Redesigning a minibinder against a Turicibacter sanguinis sigma factor

The target was a sigma-70 family RNA polymerase sigma factor from Turicibacter sanguinis.

Target sequence: MTKEQITVAVIKLKMYKQKHEVIAMKKSQLALLDSARIKTSSFSDDVGGSRKDIHEKYNEIIEKKDRLKLEVIDLELEVTMIDTALKLMFDDMESESKIITARHVDHKSLKVISKELGFSEATIKRKLKKGEKEFARLLEIAG

Starting binder: SEELEELIEKARAAKDDPEARREAARGIIRVLVEMLEEDDDDDEEFSPEDLPFAVSLASEFLRDA

Co-folded model of the target and the binder:
Amino acid sequence: MTKEQITVAVIKLKMYKQKHEVIAMKKSQLALLDSARIKTSSFSDDVGGSRKDIHEKYNEIIEKKDRLKLEVIDLELEVTMIDTALKLMFDDMESESKIITARHVDHKSLKVISKELGFSEATIKRKLKKGEKEFARLLEIAG
Amino acid sequence: SEELEELIEKARAAKDDPEARREAARGIIRVLVEMLEEDDDDDEEFSPEDLPFAVSLASEFLRDA
């Protein structure tokens, strides 16, 4: 694993909670578009605009829904790969898995992690680097 | 980070210029490496649109290298 590859994997781990929030937001947007489409189709005598304008509006809604669905699938796959890598890592490298999660997902300082887990800051730094390398390796395999 | 935002804008603007996109990707990777190496307890909050784009571009560049 190159340093650059490990860095990208760690940044993906730092984005873990944000990805969950974005998934929830995009699923809400899909639900709203489904609701709007149902209301539009049930209002059959609406002649407020030209036939071309109505048709273009329907096409825009469909295209946005299709785009959002693909985005959600991609995000859910990324989250699943992260979850899988952490689970595999936890079986053999429990302290390292806890440390990278505390640092990169929970955004805790090295001092806080040191107090919570009972390792020195020097040990936390060493285990962090070991965990980041193994996480990146496992994330590559899962992908 | 102001430098990362500039590199992301450069990459978005270079959609039709593969060499400029690769240069921006290289810069993005460098900045990300530097950020991770800092002994800094602060994590910057990133745009939900910008950071995923930067990571995706960096991943693509590393895969092709």
């Amino acid at each position: 694993m190159t340093k650059e590859q490990i860095t990208v994997a760690v940044i993906k781990l730092k984005m873990y909670k944000q990805k969950h929030e974005v998934i929830a937001m995009k699923k809400s947007q899909l639900a709203l578009l489904d609701s709007a489409r149902i209301k539009t189709s049930s209002f059959s005598d609406d002649v407020g605009g030209s036939r071309k304008d109505i048709h273009e509006k329907y096409n825009e809604i469909i295209e946005k829904k299709d785009r959002l669905k693909l985005e959600v699938i991609d995000l859910e796959l990324e989250v699943t790969m992260i979850d899988t890598a952490l689970k595999l890592m936890f079986d053999d490298m429990e302290s390292e898995s806890k440390i990278i999660t505390a640092r990169h997902v929970d955004h805790k300082s090295l001092k806080v992690i040191s107090k919570e887990l009972g390792f020195s800051e020097a040990t936390i730094k060493r285990k962090l680097k070991k965990g980041e390398k193994e996480f990146a390796r496992l994330l590559e395999i899962a992908g | 980070s102001e430098e990362l935002e500039e590199l992301i804008e450069k990459a978005r603007a270079a959609k039709d210029d593969p060499e400029a996109r690769r240069e921006a990707a290289r810069g993005i990777i460098r900045v990300l490496v530097e950020m991770l190496e800092e002994d800094d307890d602060d994590d910057e909050e990133f745009s939900p649109e910008d950071l995923p784009f930067a990571v995706s571009l960096a991943s693509e560049f590393l895969r092709d290298a």

However plausible they seem, the structures and binding effects described here were computed, not measured.

The first design combined L36H and E44L, and was predicted to bind better than the starting binder. In the binder's second helix, His36 kept the leucine's packing against target Thr7 and Val10 and added a hydrogen bond to Glu132. In the third helix, Leu44 reached target Ile11, whereas the glutamate had lacked a steady partner. Either the polar or the hydrophobic gain could have helped, and this design became the baseline.

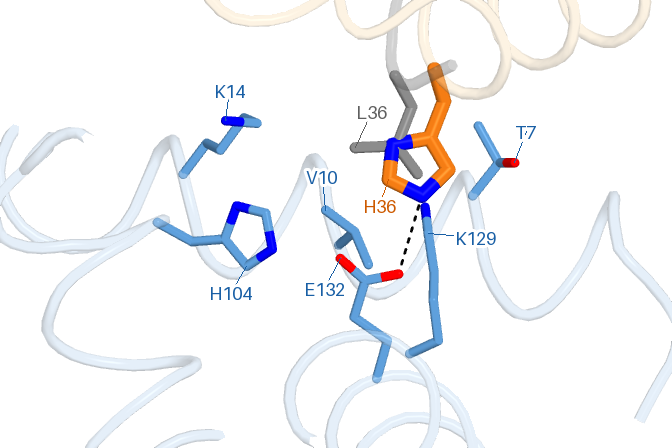
L36H near target Thr7, Val10 and Glu132, with the old side chain in gray, the new one in orange and target residues in blue. The close-ups each come from a single predicted structure, whose polar contacts are dashed; the description keeps to bonds found in a majority of the models.

With L44K and S59D, predicted affinity decreased. Binder Lys44 gave up the leucine's packing on target Ile11, while Asp59, in the fourth helix, replaced a hydrogen bond to target Lys12 with a salt bridge. The charge pair apparently could not make up for the lost hydrophobic contact, and neither mutation was kept.

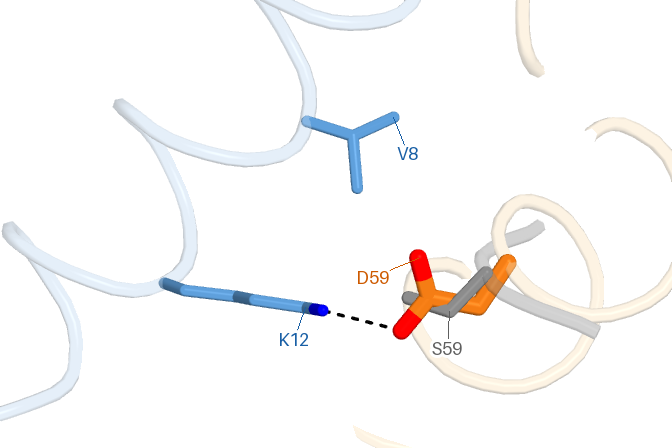
S59D beside target Val8 and Lys12.

Pairing P48V with S59E left predicted binding essentially unchanged. In the fourth helix, Pro48 had only grazed target Gln18, whereas Val48 rested on Val22. Binder Glu59 formed a salt bridge with target Lys12 and lay against Val8. However, binder Val55 and Leu62 lost contact with target Met15 and Val8, respectively, perhaps cancelling the gains. The baseline stood.

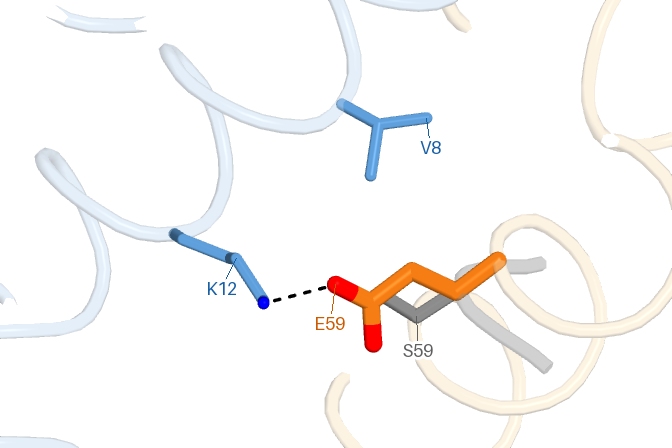
S59E beside target Val8 and Lys12.

A design carrying L32Y and F46Y was predicted to bind far worse. Binder Leu32, in the second helix, had packed against target Ile11, and the loop residue Phe46 had brushed target Gln18. The mutant could not be placed reliably on the target, so its contacts offered no explanation. A polar hydroxyl beside Ile11 may have been unfavorable, but either tyrosine could have been responsible. Both were dropped.

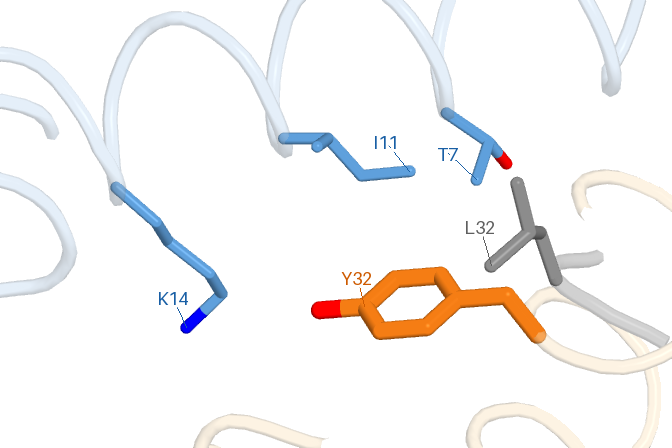
L32Y with target Thr7, Ile11 and Lys14.

Together, E37A, F46N and P52Y were predicted to diminish binding. Ala37 removed the second helix's salt bridge to target Lys3, and Asn46 lost the faint contact with target Gln18. In the fourth helix, Tyr52 kept the proline's contact with target Met15 and extended to Lys19. Even with a new salt bridge from binder Asp41 to target Arg103, the gains seemed insufficient, and the baseline was retained.

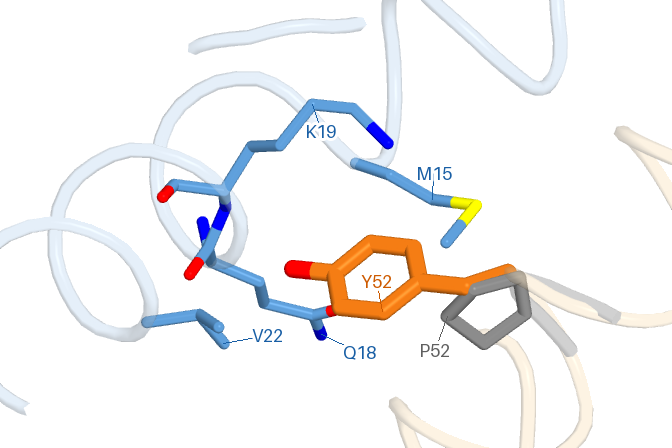
P52Y near target Met15, Gln18, Lys19 and Val22.

The combination of L32F, D43I and P48V was predicted to boost binding. Binder Phe32 offered target Ile11 a larger nonpolar side chain than leucine had. In the third helix, Ile43 lightly touched target Ile11 and Lys14, replacing an aspartate with no steady partner in the baseline, and Val48 settled against target Gln18. Elsewhere, binder His36 gained a hydrogen bond to target Thr7, Asp41 a salt bridge to target Arg103, and Leu44 a contact with target His107. These scattered gains suggested a better overall fit, and all three mutations entered the baseline.

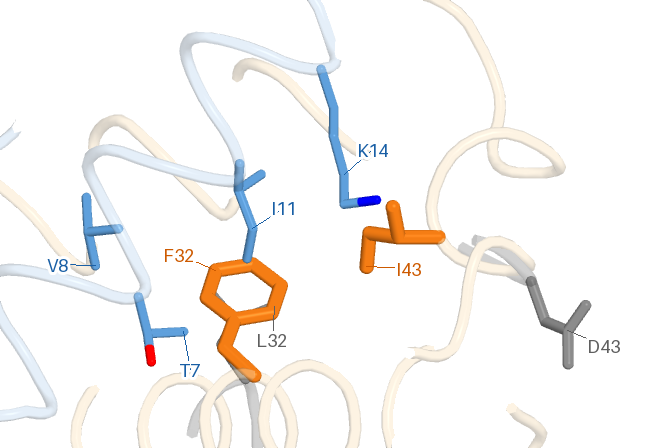
L32F and D43I with target Thr7, Val8, Ile11 and Lys14.

Predicted affinity decreased when H36F and A58G were introduced. Binder Phe36 covered the same target residues as histidine, but its ring could not hydrogen bond to Thr7 or Glu132. Gly58 lost a marginal contact with target Val8 and, being flexible, may also have loosened the fourth helix. Neither was carried forward.

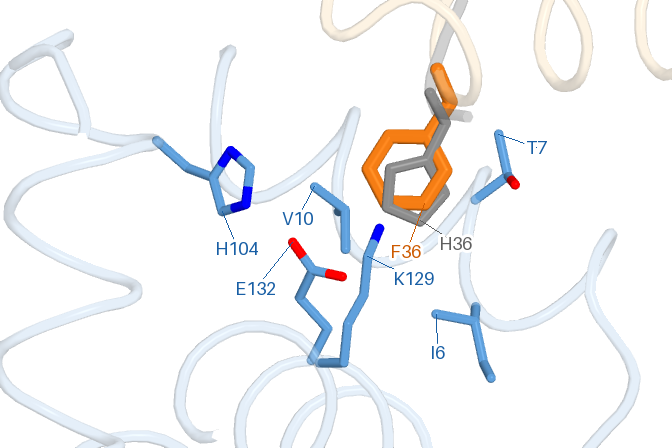
H36F among target Thr7, Val10 and Glu132.

The design with V33L, H36S and D39E was predicted to bind worse. In the second helix, Leu33 met target Lys3, Glu4 and Thr7 just as valine had, but the short Ser36 lost both of histidine's hydrogen bonds and scarcely reached Thr7. In the following loop, Glu39 traded a salt bridge with target Arg103 for a backbone hydrogen bond. The losses at position 36 were a plausible cause, and the design was set aside.

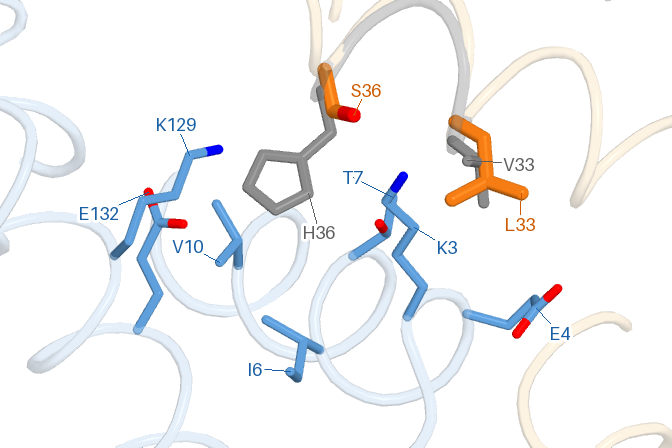
V33L and H36S near target Lys3, Glu4, Thr7 and Glu132.

F32L and V33H were predicted to diminish binding greatly. The restored Leu32 still contacted target Ile11. Binder His33 formed a hydrogen bond to target Thr7 but gave up valine's packing on Glu4 and Thr7. Meanwhile, binder His36 lost its own bond to Thr7, and Glu37 its salt bridge to target Lys3. The bulkier residue at 33 may have disturbed its neighbors, and the baseline stayed in place.

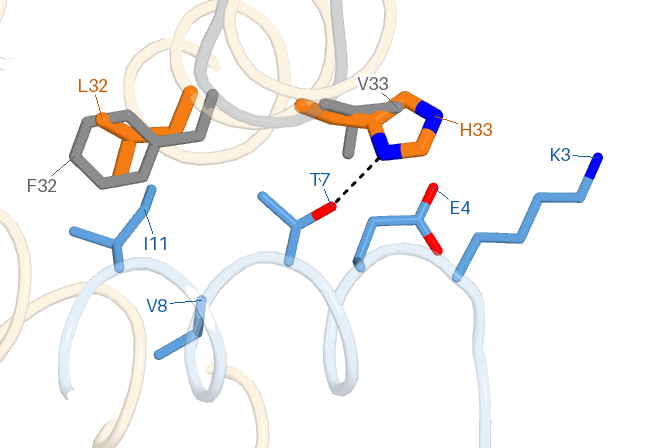
V33H and F32L with target Lys3, Glu4, Thr7 and Ile11.

After mutations E37D, D41S and I43M, predicted affinity decreased. Binder Asp37 preserved the salt bridge to target Lys3, but Met43 found no steady partner. In the third helix, Asp41 had paired with both target Lys14 and Arg103, whereas neutral Ser41 only packed and hydrogen bonded with Lys14. Removing an acid between two basic residues probably hurt, as may the loss of binder His36's bond to target Thr7. None was kept.

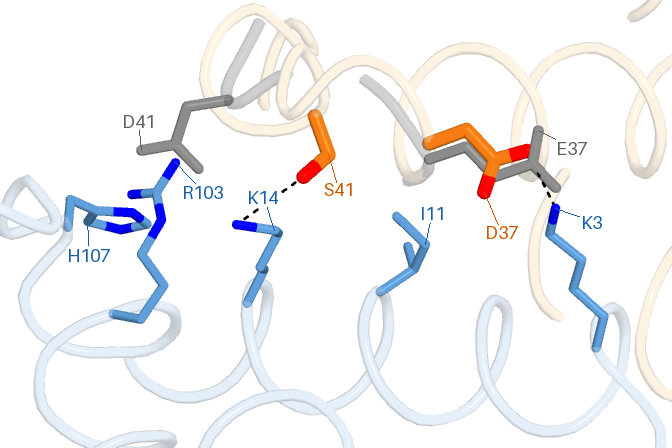
D41S and E37D with target Lys3, Lys14 and Arg103.

A binder bearing F32M and D41L was predicted to bind worse. Met32 maintained contact with target Ile11. Leu41 packed against target Ile11 and Lys14 and made a backbone hydrogen bond to the latter, but forfeited both salt bridges. Although binder Leu51 and Val55 also gained contact with Ile11, His36 and Leu44 lost interactions. The extra hydrophobic packing seemed a poor trade, and the baseline was unchanged.

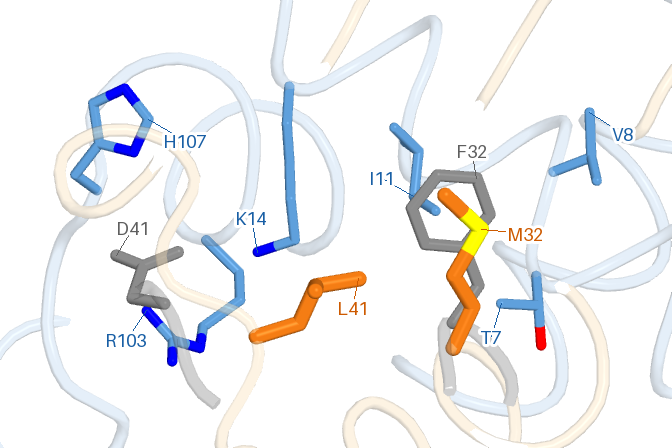
D41L and F32M near target Ile11, Lys14 and Arg103.

I29V, E37D and A65Q made little difference to predicted affinity. In the second helix, Val29 still lay against target Glu4, and Asp37 still paired with target Lys3, suggesting that both sites tolerated a shorter side chain of similar chemistry. The binder's terminal residue 65 had no steady contact in either form. These mutations were not adopted.

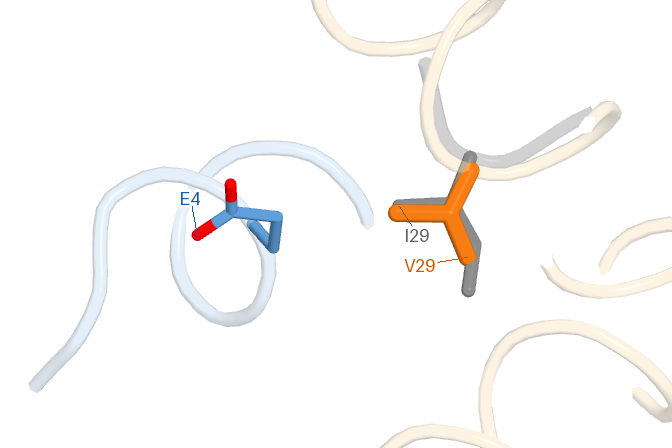
I29V beside target Glu4.

The set D39G, I43V and A58L was predicted to diminish binding. Binder Gly39 lost the salt bridge to target Arg103, Val43 met target His107 instead of skimming Ile11 and Lys14, and Leu58 made only glancing contacts despite its size. The whole binder also sat differently on the target, making the result hard to assign to one mutation. The design was discarded.

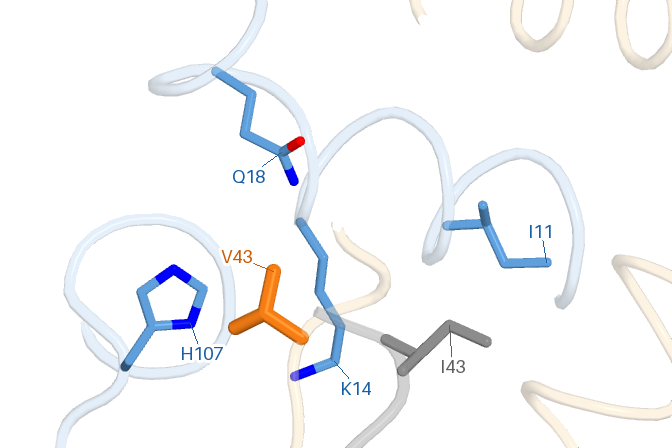
I43V with target Ile11, Lys14, Gln18 and His107.

With I43Y, V48L and L51Y, the binder was predicted to bind worse. Tyr43 pressed more closely on target Ile11 and Lys14, Leu48 reached target Val22 as well as Gln18, and Tyr51 kept the fourth-helix leucine's contact with target Met15. The only loss was binder Leu44's packing on target Lys14, so the contacts did not readily explain the outcome. The baseline was retained.

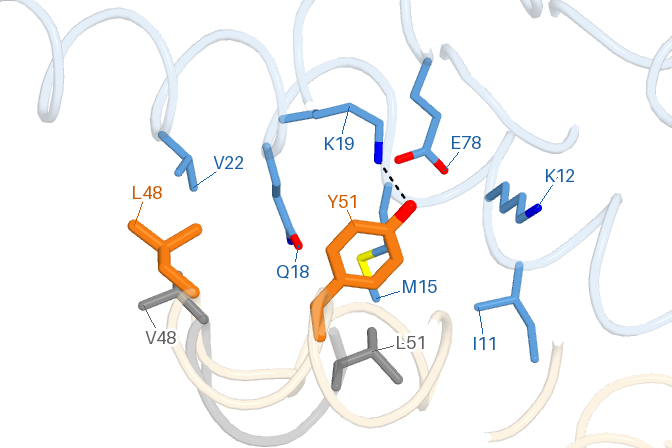
L51Y and V48L near target Met15, Gln18 and Val22.

On introducing D39L, P52S and S59E, predicted affinity increased. Binder Leu39 exchanged the salt bridge to target Arg103 for a backbone hydrogen bond and gained hydrophobic contact with Leu110. Ser52 touched target Met15 more lightly than proline had, and Glu59 paired with target Lys12 while lying against Val8. Binder Ile43 and Val55 also gained packing on target Ile11, though other contacts with Met15 and Val8 were lost. S59E had earlier appeared in a neutral design, hinting that the other mutations contributed, but none was tested alone. All three joined the baseline.

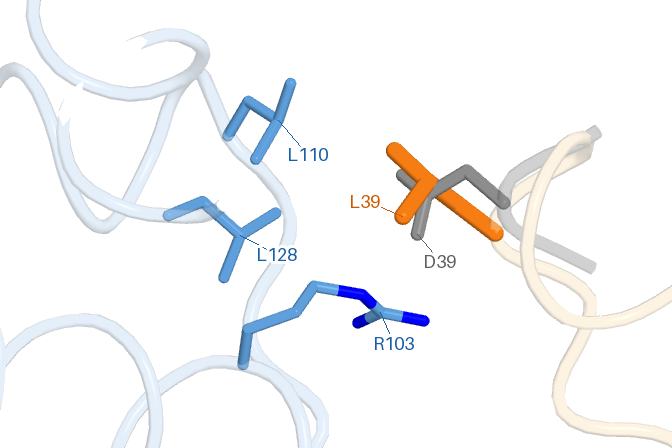
D39L with target Arg103, Leu110 and Leu128.

The design containing V33Y, V48E and V55E was predicted to bind much worse. In the fourth helix, Glu48 and Glu55 preserved the valines' contacts and added salt bridges to target Lys19 and Lys12, respectively. Tyr33, however, lost target Glu4 and Thr7, binder His36 came away from Thr7, and Glu37 switched from target Lys3 to Lys129. As with histidine, a ring at position 33 may have disrupted this patch, although the new charges could also have carried a cost. The mutations were dropped.

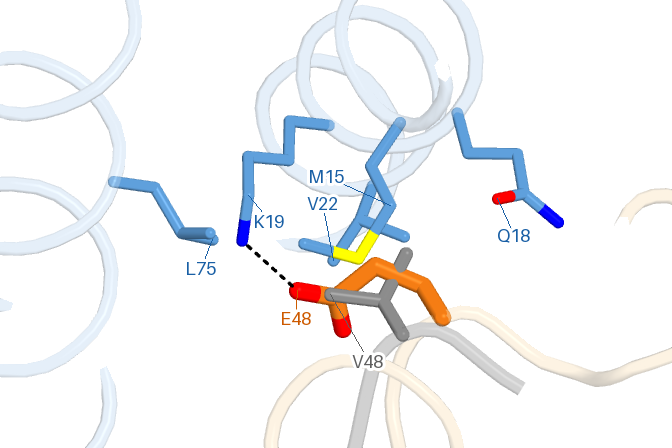
V48E near target Gln18, Lys19 and Val22.

H36Y, L39G and E59T together decreased predicted affinity. Binder Tyr36 kept histidine's packing and its bond to target Glu132, but bonded to Lys129 in place of Thr7. Gly39 lost target Leu110 and the hydrogen bond to Arg103, and the short, neutral Thr59 could not form a salt bridge with target Lys12. Any of these losses could have mattered, and the baseline stood.

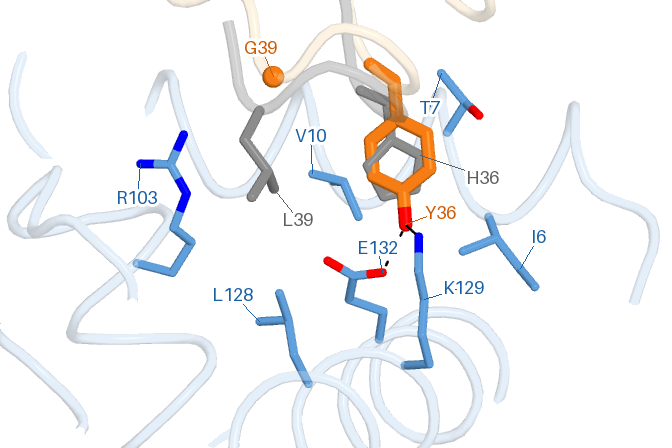
H36Y and L39G with target Thr7, Arg103, Lys129 and Glu132.

A design with V48Q and L51M was predicted to bind about as well as the baseline. Gln48 held on to target Gln18 and Val22 but not Lys19, which gained a hydrogen bond from binder Ser52. Met51 took over leucine's contact with target Met15. This region appeared to accommodate flexible side chains, but neither was adopted.

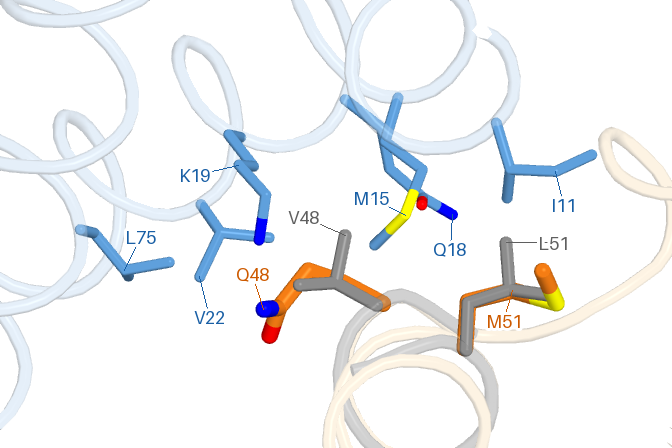
V48Q and L51M near target Met15, Gln18, Lys19 and Val22.

Combining F32P, L44M and V55N was predicted to diminish binding severely. In the baseline, binder Phe32 and Val55 both packed against target Ile11, while Leu44 contacted target His107 and made a backbone hydrogen bond to Gln18. No dependable arrangement emerged for the mutant complex, leaving the cause uncertain. Proline may have distorted the second helix, and polar asparagine may have suited Ile11 poorly. The design was rejected.

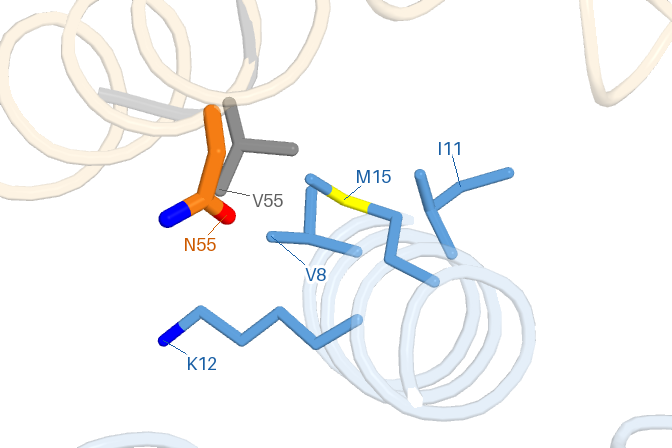
V55N, with the mutant overlaid on the baseline's pose, near target Val8, Ile11, Lys12 and Met15.

The best design overall carried L32F, L36H, D39L, D43I, E44L, P48V, P52S and S59E, and was predicted to bind far better than the starting binder, with a confidently modelled interface.

Final binder: SEELEELIEKARAAKDDPEARREAARGIIRVFVEMHEELDDDILEFSVEDLSFAVSLAEEFLRDA

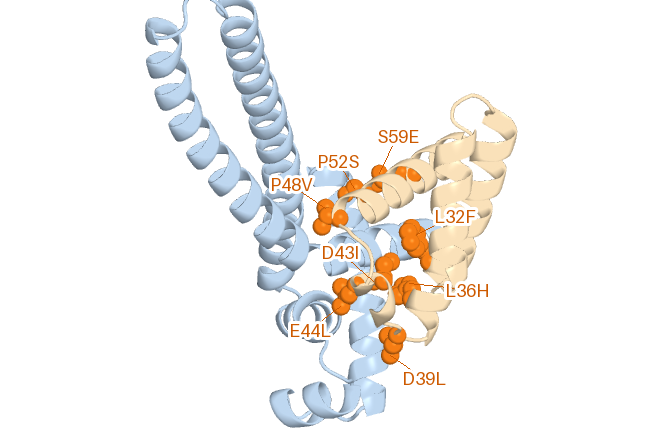
The final complex, with the target in pale blue, the binder in pale orange and side chains that differ from the start as orange spheres.

Because mutations always came in groups, preferences at single positions remained inferences. The predictions favored nonpolar binder residues around target Ile11, supplied by Phe32, Ile43 and Val55. Further packing came from Leu39 on target Leu110, Leu44 on target His107, Leu51 on target Met15, and Val48 on target Gln18, Lys19 and Val22. They also favored a compact Val33 beside His36, whose ring both packed and hydrogen bonded with target Thr7 and Glu132, and acids at binder positions 37, 41 and 59, facing target Lys3, the Lys14 and Arg103 pair, and Lys12, respectively.

Modest changes at binder positions 29, 37, 48 and 51 appeared tolerable. The predictions argued against rings at 33, tyrosine or proline at 32, replacing His36, removing the charge at 37 or 41, and placing a charge at 44. New salt bridges or extra packing generally did not raise predicted affinity when these established contacts were lost in exchange.